Substitutions in a nanobody directed at an ArsR-type helix-turn-helix protein

The target was an HTH arsR-type domain-containing protein from the Patescibacteria group.

Target sequence: MNKYMKKMERILKALANQRRLAILKYLKENKESPVAEIAEEIDLSFKATSKHLGVLSAADIVEKEQRSLQMFYRLSDNQQLPAKYIISLL

Starting nanobody sequence: EVQLVESGGGLVQPGRSLTLSCAASGFIRSNSIMGWYRQAPGKQRELVAAIGRTITVYADSVKGRFTISRDNAKNSIYLQMNSLRPEDTALYYCARIRPAYLPPSIVWGQGTQVTVSS

The predicted pose of the binder on its target:
């Protein structure tokens, strides 16, 4: 079993979406943000935005934190390749 | 979805002033990027002014004459246009500018006509 190739595939699939790339670009510029603010910037519904953030979180590209009634997201501190390279280009 | 409604356009003499207003409906972040564009007949739509979190940008042709401002309590932006010239004649559009996309995604208002003529 090639753990490296499986991990790379998971990360690449999470990055292969223009809305998820836009979310990452926004988070790169804004440190952290609640879902509602991300949704407004990306011009998507709250539900659609939450789904995209879930995909990114499952691939360990972003991290989430519940604060009272809001979920906040930020870029993970420990980015894996290829995510580190793609985010640097945004 | 955000909708933008401009007002305040009209016919004015050169050297006079106008204030354009843009009211937004729906949720817009207080530090969002918004702006004013204009399109003269036969020309491409061009950025006039933009306001964001910490930076305000103006086209060179309007610097010192136009001022963009924002009132977050009223969910509105404004364009104060002083010392108007005939070349400022254009359809002026309010815009919500989303640079997280490449190229930036823009939501437009319907526009308000400004005509500067004797």
């Amino acid at each position: 079993m090639n753990k490296y190739m499986k991990k790379m595939e998971r990360i690449l699939k999470a990055l292969a979406n223009q809305r998820r790339l836009a979310i990452l670009k926004y988070l790169k510029e804004n440190k952290e943000s609640p879902v509602a603010e991300i949704a407004e910037e990306i011009d998507l519904s709250f539900k659609a935005t939450s789904k995209h953030l879930g995909v990114l979180s499952a691939a360990d590209i972003v991290e989430k934190e519940q604060r009272s009634l809001q979920m906040f997201y930020r870029l993970s501190d420990n980015q894996q390749l290829p995510a580190k390279y793609i985010i640097s280009l945004l | 979805e955000v909708q933008l409604v401009e007002s305040g356009g009209g016919l004015v003499q050169p050297g006079r002033s106008l204030t354009l207003s843009c009211a937004a409906s729906g949720f817009i972040r207080s530090n969002s990027i918004m702006g004013w564009y204009r399109q003269a007949p036969g020309k491409q739509r061009e950025l006039v002014a933009a306001i964001g979190r910490t930076i305000t940008v103006y086209a060179d042709s309007v610097k010192g004459r136009f001022t963009i401002s924002r009132d977050n309590a009223k969910n509105s932006i404004y364009l104060q246009m002083n010392s108007l010239r005939p070349e400022d004649t254009a359809l002026y559009y309010c815009a919500r500018i989303r640079p997280a996309y490449l190229p930036p995604s823009i939501v437009w208002g319907q526009g308000t006509q400004v005509t500067v003529s004797s």

Every structure and binding outcome described here was predicted by computation rather than measured.

The first mutant carried Ala100Lys in the binder's CDR3 (numbering is sequential along each chain). The alanine had rested against target Ala22 and Glu41. Put simply, Ala100Lys was predicted to make the binder stick far less tightly. No reliable bound structure emerged. A long, positively charged side chain may have been hard to accommodate near target Lys25.

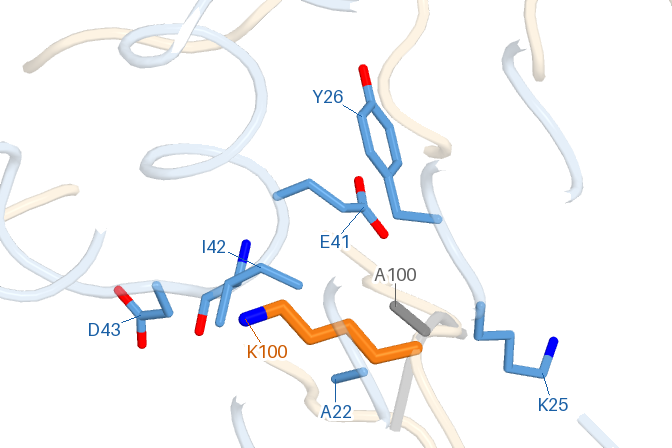
Ala100Lys overlaid on the parent pose, with the old side chain gray, the new one orange and target residues, including Ala22, Lys25 and Glu41, blue. Here and below, any dashes link polar atoms that lie close in one sampled model; a bond that most other predictions lack is treated as absent in the text.

Arg96Lys altered a CDR3 arginine that formed salt bridges with target Glu40 and Glu41. The prediction classified this mutant as affinity-reducing. Lysine reached only Glu40, while binder Arg98 lost its own bridge to that residue and binder Tyr101 lost its packing against target Arg19. Charge alone seemed insufficient, probably because arginine's broad guanidinium group spans two carboxylates more readily than a single amine does.

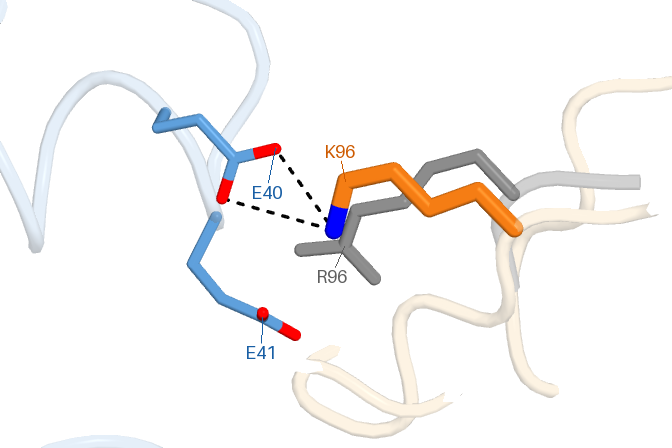
Arg96Lys with target Glu40 and Glu41.

Arg98Met replaced another CDR3 arginine, which paired with target Glu40 and Asp43, hydrogen-bonded to the backbone of Glu40 and Glu41, and lay against Glu41 and Asp43. In the model, the substitution left the nanobody a much weaker binder. The complex could not be placed with confidence. Methionine offered length but neither charge nor side-chain hydrogen-bond donors, a likely handicap on this acidic patch.

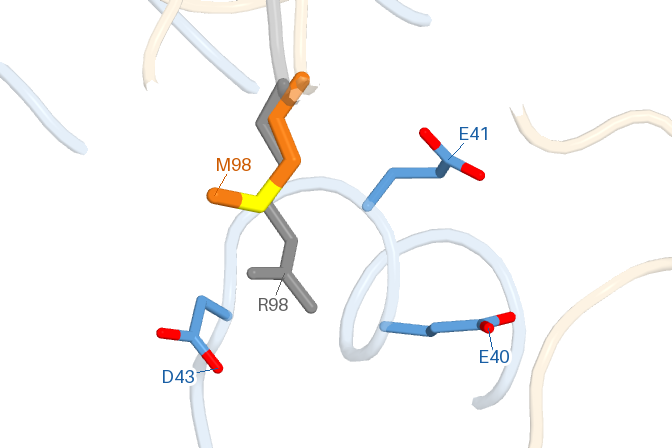
Arg98Met with target Glu40, Glu41 and Asp43.

Arg29Ser/Ser32Gly/Ile33Glu/Pro99Leu changed two binder loops. In CDR1, Arg29 lay against target Tyr26 and Glu37 and bridged to Glu40 and Glu41, Ser32 grazed Glu40, and Ile33 had no lasting contact. In CDR3, the Pro99 backbone hydrogen-bonded to target Lys25. Against the target, this variant was predicted to perform far worse than the parent sequence. It gave no dependable pose, and the loss could not be assigned to any one substitution.

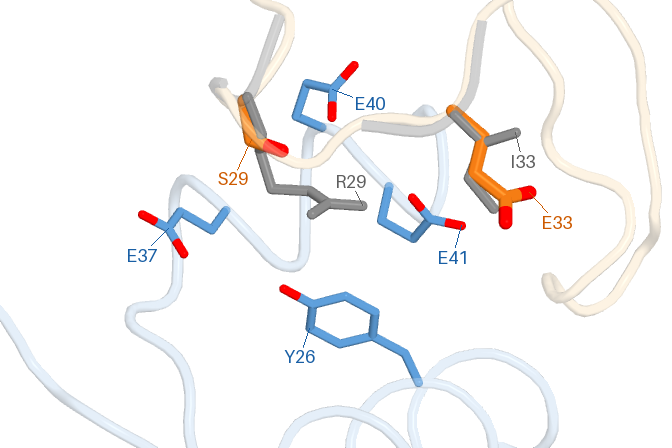
Arg29Ser and Ile33Glu overlaid on the parent pose, with target Tyr26, Glu37, Glu40 and Glu41.

Leu102Ile exchanged a CDR3 residue lying against target Lys25 for its isomer. Computationally, the binder carrying Leu102Ile bound favorably compared with the parent sequence, and the substitution was kept. Isoleucine retained the Lys25 contact. Binder Tyr101 gained a hydrogen bond to target Arg19, while binder Arg29 lost its salt bridge to target Glu40. Branching closer to the backbone may have steadied the loop, though the contacts gave no clear explanation.

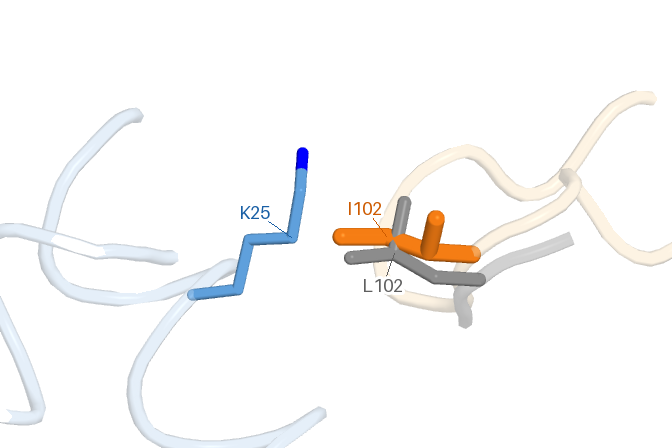
Leu102Ile with target Lys25.

Arg29Gln was made in this new parent, where the CDR1 arginine leaned on target Tyr26 and Glu37, paired with Glu41 and made a backbone hydrogen bond to Glu40. The bottom line on Arg29Gln was much poorer predicted binding. No convincing complex was found. Glutamine probably could not replace arginine's charge and reach among the target's glutamates.

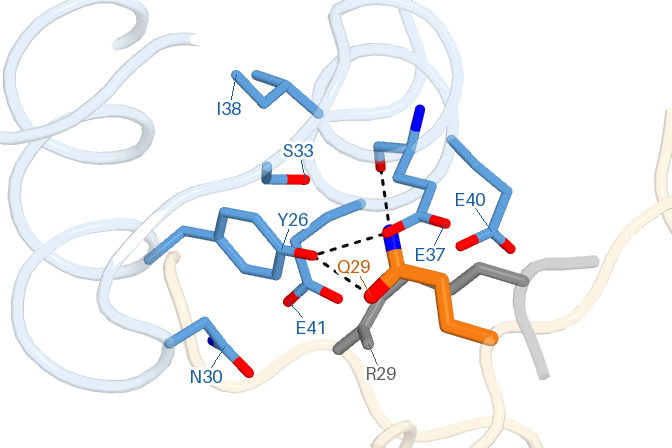
Arg29Gln with target residues including Tyr26, Glu37, Glu40 and Glu41.

Arg29Ser/Ser32Ala/Ile33Leu/Thr54Gly replaced the same arginine along with three other binder residues. Ser32 only brushed target Glu40, and neither Ile33 nor Thr54, in CDR2, touched the target consistently. In short, the combination was predicted to make the binder stick more tightly, and it became the parent sequence. Ser29 hydrogen-bonded to target Glu37 and Glu41 and kept the backbone bond to Glu40. The backbones of binder Ser30 and Ala32 bonded to Glu37 and Glu41, respectively, and binder Arg53 gained salt bridges to target Glu29 and Glu41, although binder Ala100 lost its packing against Glu41. CDR1 and CDR2 may have settled closer to the target, but no single substitution could be credited.

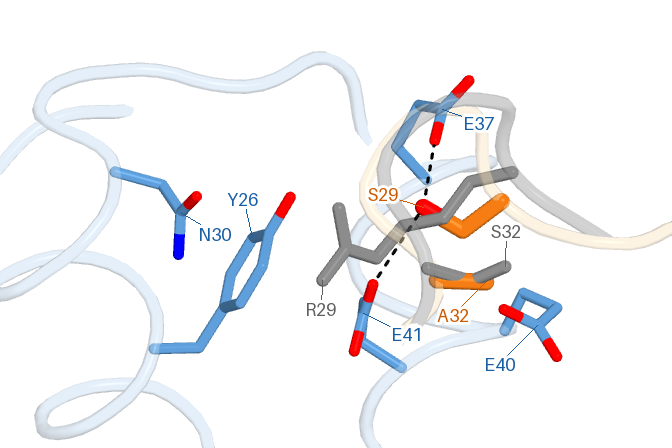
Arg29Ser and Ser32Ala with target residues including Glu37, Glu40 and Glu41.

Ser29Arg/Ser30Phe/Arg96Asn/Ala100Phe replaced the two CDR1 serines bonded to target Glu37, the arginine bridging Glu40 and Glu41, and the alanine resting on Ala22. This mutant was classified computationally as strongly affinity-reducing. Its bound orientation was uncertain. Removal of the binder's Arg96 salt bridges and the bulk of two new rings were both plausible causes.

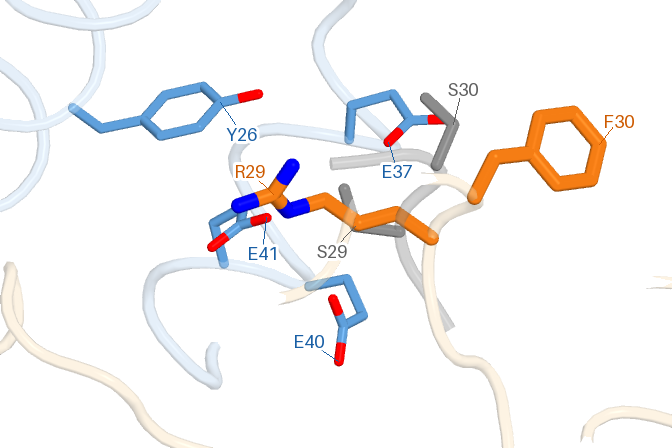
Ser29Arg and Ser30Phe overlaid on the parent pose, with target Tyr26, Glu37, Glu40 and Glu41.

Ala100Phe was then made alone, at the CDR3 alanine touching target Ala22. It left the nanobody a weaker binder in the prediction. The ring lay against target Lys25, Tyr26 and Glu29 instead. Binder Pro99 and Ile102 both lost their hold on Lys25, and binder Arg53 lost its bridge to target Glu41. The ring apparently found room only at its neighbors' expense.

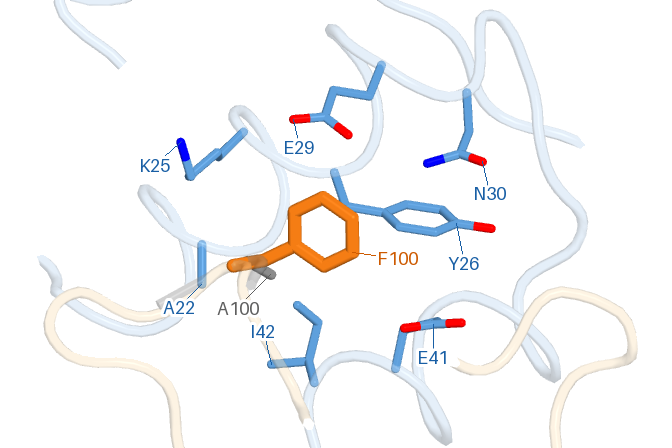
Ala100Phe with target residues including Ala22, Lys25, Tyr26 and Glu29.

Arg53Thr/Ala100Met/Tyr101Phe/Ile102Val changed CDR2 and CDR3. Arg53 paired with target Glu29 and Glu41, while Ala100 and Ile102 touched target Ala22 and Lys25, respectively. Tyr101 covered target Ala22 and Ile42 and hydrogen-bonded to the Ile42 backbone. The variant performed far worse against the modelled target than the parent sequence did. No trustworthy structure resulted. Losing both the arginine's charge and the tyrosine's hydroxyl may have contributed, but their effects were not separated from the rest.

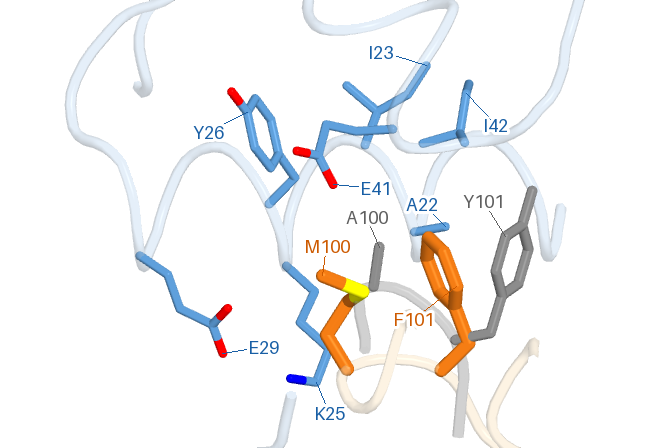
Tyr101Phe and Ala100Met overlaid on the parent pose, with target residues including Ala22, Lys25 and Ile42.

Arg53Gly removed only the CDR2 side chain that bridged target Glu29 and Glu41. Computationally, this mutant bound unfavorably compared with the parent sequence. Glycine made no persistent contact, and binder Ser29 and Ser30 each lost a hydrogen bond to target Glu37. The arginine thus seemed both to supply complementary charge and to help seat CDR1.

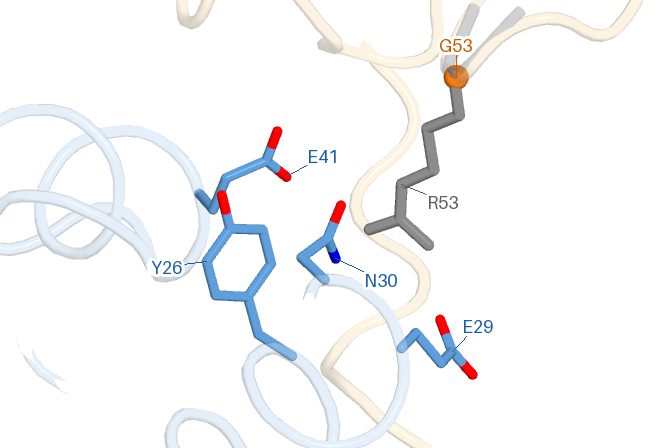
Arg53Gly with target Tyr26, Glu29, Asn30 and Glu41.

Ala32Ser/Leu33Ile/Ala100Gly/Ile102Leu combined three reversions with a glycine in CDR3. The Ala32 backbone had bonded to target Glu41, Leu33 had no regular partner, and Ala100 and Ile102 had touched target Ala22 and Lys25. The predicted bottom line was much poorer binding. The model gave no well-defined complex. Glycine may have loosened the loop, but the reversions could also have mattered.

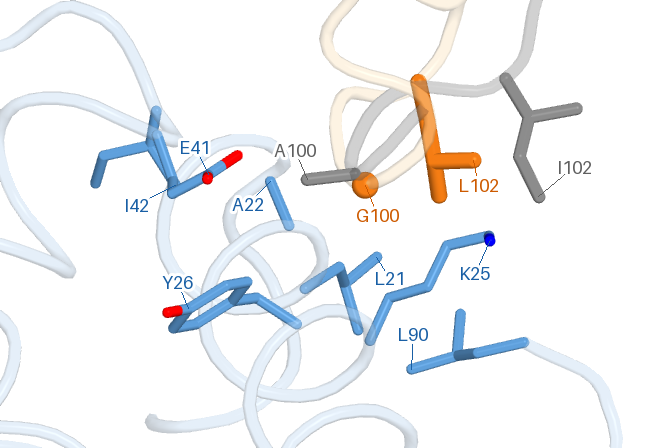
Ala100Gly and Ile102Leu overlaid on the parent pose, with target residues including Ala22, Lys25 and Glu41.

Tyr101Val replaced the CDR3 tyrosine that lay over target Ala22 and Ile42 and bonded to the Ile42 backbone. Put simply, it was predicted to make the binder stick far less tightly. Valine kept only the packing against Ile42. Binder Ser29 now leaned on target Glu37, but it and binder Ser30 each lost a hydrogen bond there, and binder Arg98 lost its bond to the target's Glu40 backbone. Tyrosine's ring and hydroxyl probably anchored an arrangement on which both loops depended.

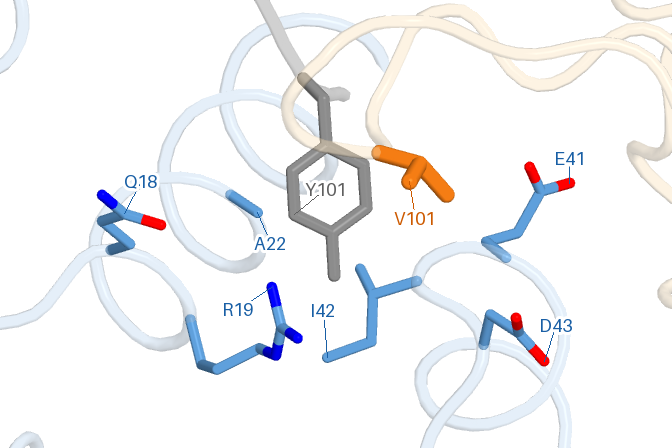
Tyr101Val with target residues including Arg19, Ala22 and Ile42.

Pro99Asp changed the CDR3 proline whose backbone bonded to target Lys25. Its predicted classification was approximately affinity-neutral, and the parent sequence kept proline. Aspartate preserved the backbone bond but brought a negative charge near target Glu29, which lost its salt bridge with binder Arg53. A main-chain contact may have made the position tolerant, though it was unclear why the lost bridge cost so little.

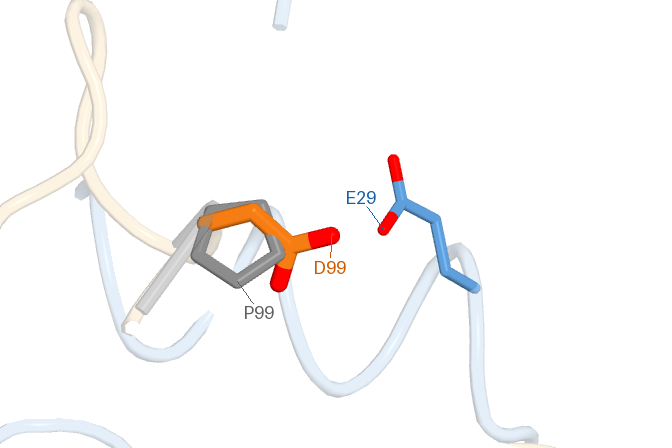
Pro99Asp with target Glu29.

Ile28Thr/Arg53Gly/Arg98Tyr/Ala100Tyr involved all three binder loops. Ile28 had skimmed target Glu40, Arg53 had paired with target Glu29 and Glu41, Arg98 with target Glu40 and Asp43, and Ala100 had touched target Ala22. The substitutions were predicted to leave the nanobody a weaker binder. Thr28 made a backbone bond to Glu40, and Tyr98 lay along target Glu41, Ile42 and Asp43. Tyr100 spread over target Ala22, Lys25, Tyr26, Glu29 and Ile42 and hydrogen-bonded to Asn30. Gly53 had no stable partner, however, and binder Ser29 lost much of its hold. The added packing apparently did not repay the lost salt bridges and hydrogen bonds.

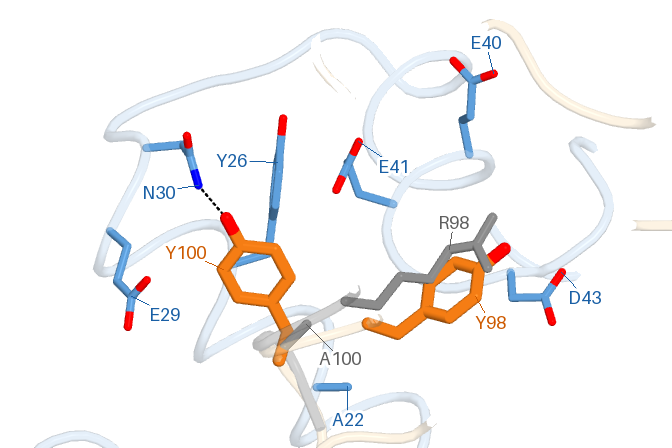
Ala100Tyr and Arg98Tyr with target residues including Ala22, Tyr26, Asn30, Glu41 and Asp43.

Arg96Asn, now on its own, replaced the CDR3 arginine spanning target Glu40 and Glu41. Against the target, this variant was expected to perform far worse than the parent sequence. No binding mode could be assigned reliably. Short, neutral asparagine could form neither salt bridge, and together with the lysine mutant this suggested that both charge and shape mattered here.

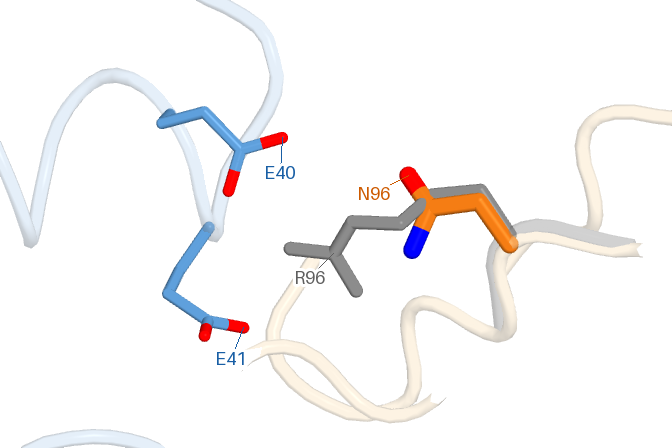
Arg96Asn overlaid on the parent pose, with target Glu40 and Glu41.

Ser29Arg returned arginine to CDR1, where serine had hydrogen-bonded to target Glu37 and Glu41 and, through its backbone, to Glu40. Computationally, the binder carrying Ser29Arg bound favorably compared with the parent sequence, which it replaced. Arginine bridged Glu40 and Glu41, kept the backbone bond and lay against target Tyr26, Glu37 and Glu41. Binder Arg98 and Ala100 gained contacts with Glu41, while binder Arg53 lost its bridge there and binder Ser30 its backbone bond to Glu37. Arginine appeared to suit this acidic surface better, so the earlier gain with Arg29Ser probably came from the accompanying substitutions.

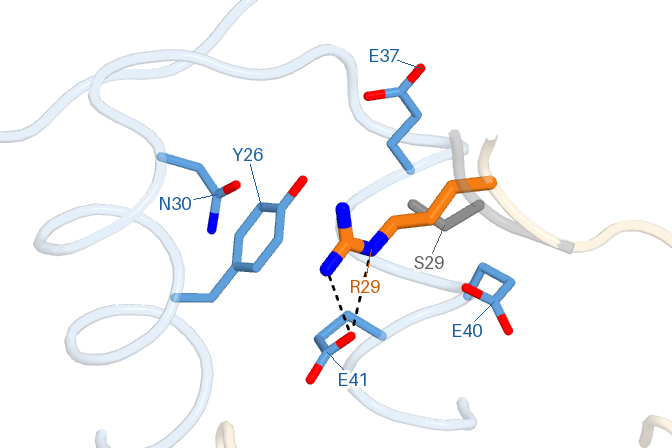
Ser29Arg with target residues including Tyr26, Glu37, Glu40 and Glu41.

Arg53Phe replaced the CDR2 arginine, which now paired only with target Glu29. The bottom line on Arg53Phe was far poorer modelled binding. The ring made only glancing contact with target Asn30. Binder Arg29 lost its bridge to target Glu40, and binder Ala100 its backbone bond to target Glu41. As with glycine, removing this charge seemed to disturb the other loops, and the ring offered little in exchange.

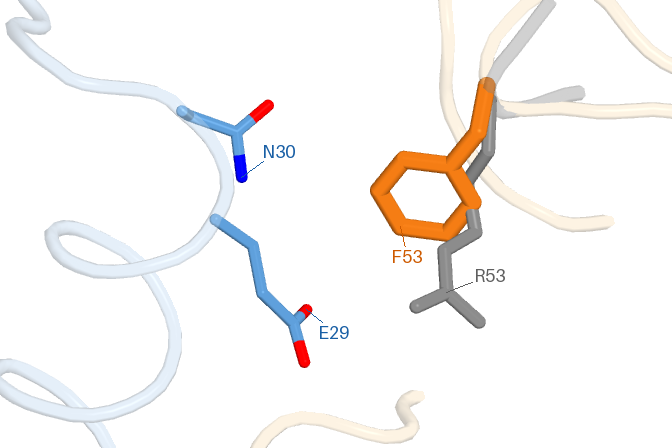
Arg53Phe with target Glu29 and Asn30.

Ile28Lys/Ala100Tyr/Tyr101Phe/Ile102Glu altered a CDR1 residue that grazed target Glu40, along with three in CDR3. Ala100 had contacted target Ala22 and Glu41, Tyr101 target Arg19, Ala22 and Ile42, and Ile102 target Lys25. In plain terms, the set was predicted to make the binder stick far less tightly. No credible pose was obtained. Added bulk, a missing hydroxyl and a new negative charge in CDR3 were all possible causes.

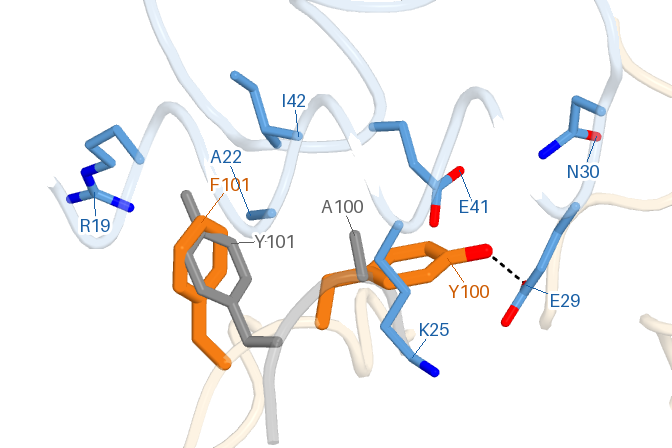
Ala100Tyr and Tyr101Phe with target residues including Arg19, Ala22, Glu41 and Ile42.

The best design overall was the Ser29Arg mutant, which differed from the start by Ser32Ala/Ile33Leu/Thr54Gly/Leu102Ile. It was predicted to bind far better than the starting nanobody, with a confidently modelled interface.

Final nanobody sequence: EVQLVESGGGLVQPGRSLTLSCAASGFIRSNALMGWYRQAPGKQRELVAAIGRGITVYADSVKGRFTISRDNAKNSIYLQMNSLRPEDTALYYCARIRPAYIPPSIVWGQGTQVTVSS

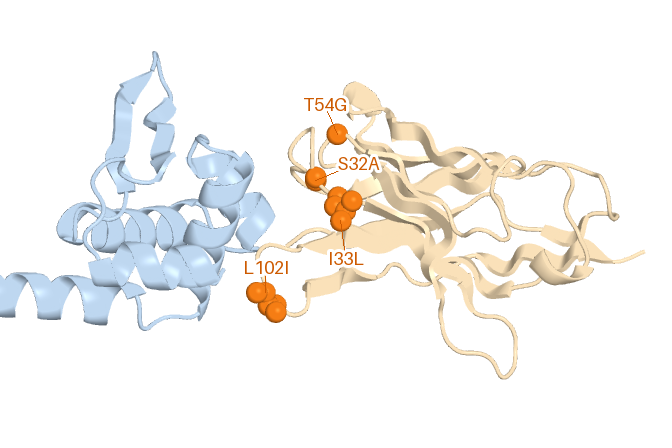
The final complex, with the target pale blue, the binder pale orange and the side chains that differ from the start shown as orange spheres.

The predictions favored a binder that met the target's acidic residues with arginines. Binder Arg29 and Arg96 each engaged Glu40 and Glu41 on a target helix, Arg98 linked Glu40 with Asp43 in the adjoining target loop, and Arg53 reached target Glu29. Beside this charged network, the models favored a small alanine at binder position 100 against target Ala22, a tyrosine at 101 to cover target Arg19, Ala22 and Ile42 and bond to the Ile42 backbone, and isoleucine over leucine at 102 against target Lys25. Binder Ala32, Leu33 and Gly54 were supported only as a group. Binder Phe27 lay on target Ala36, Glu37 and Glu40 but was never varied, and position 99, which acted through its backbone, tolerated aspartate. The changes to avoid, according to the predictions, were neutral replacements for any of the four arginines, even lysine at 96, bulk or positive charge at 100, and a small aliphatic side chain at 101.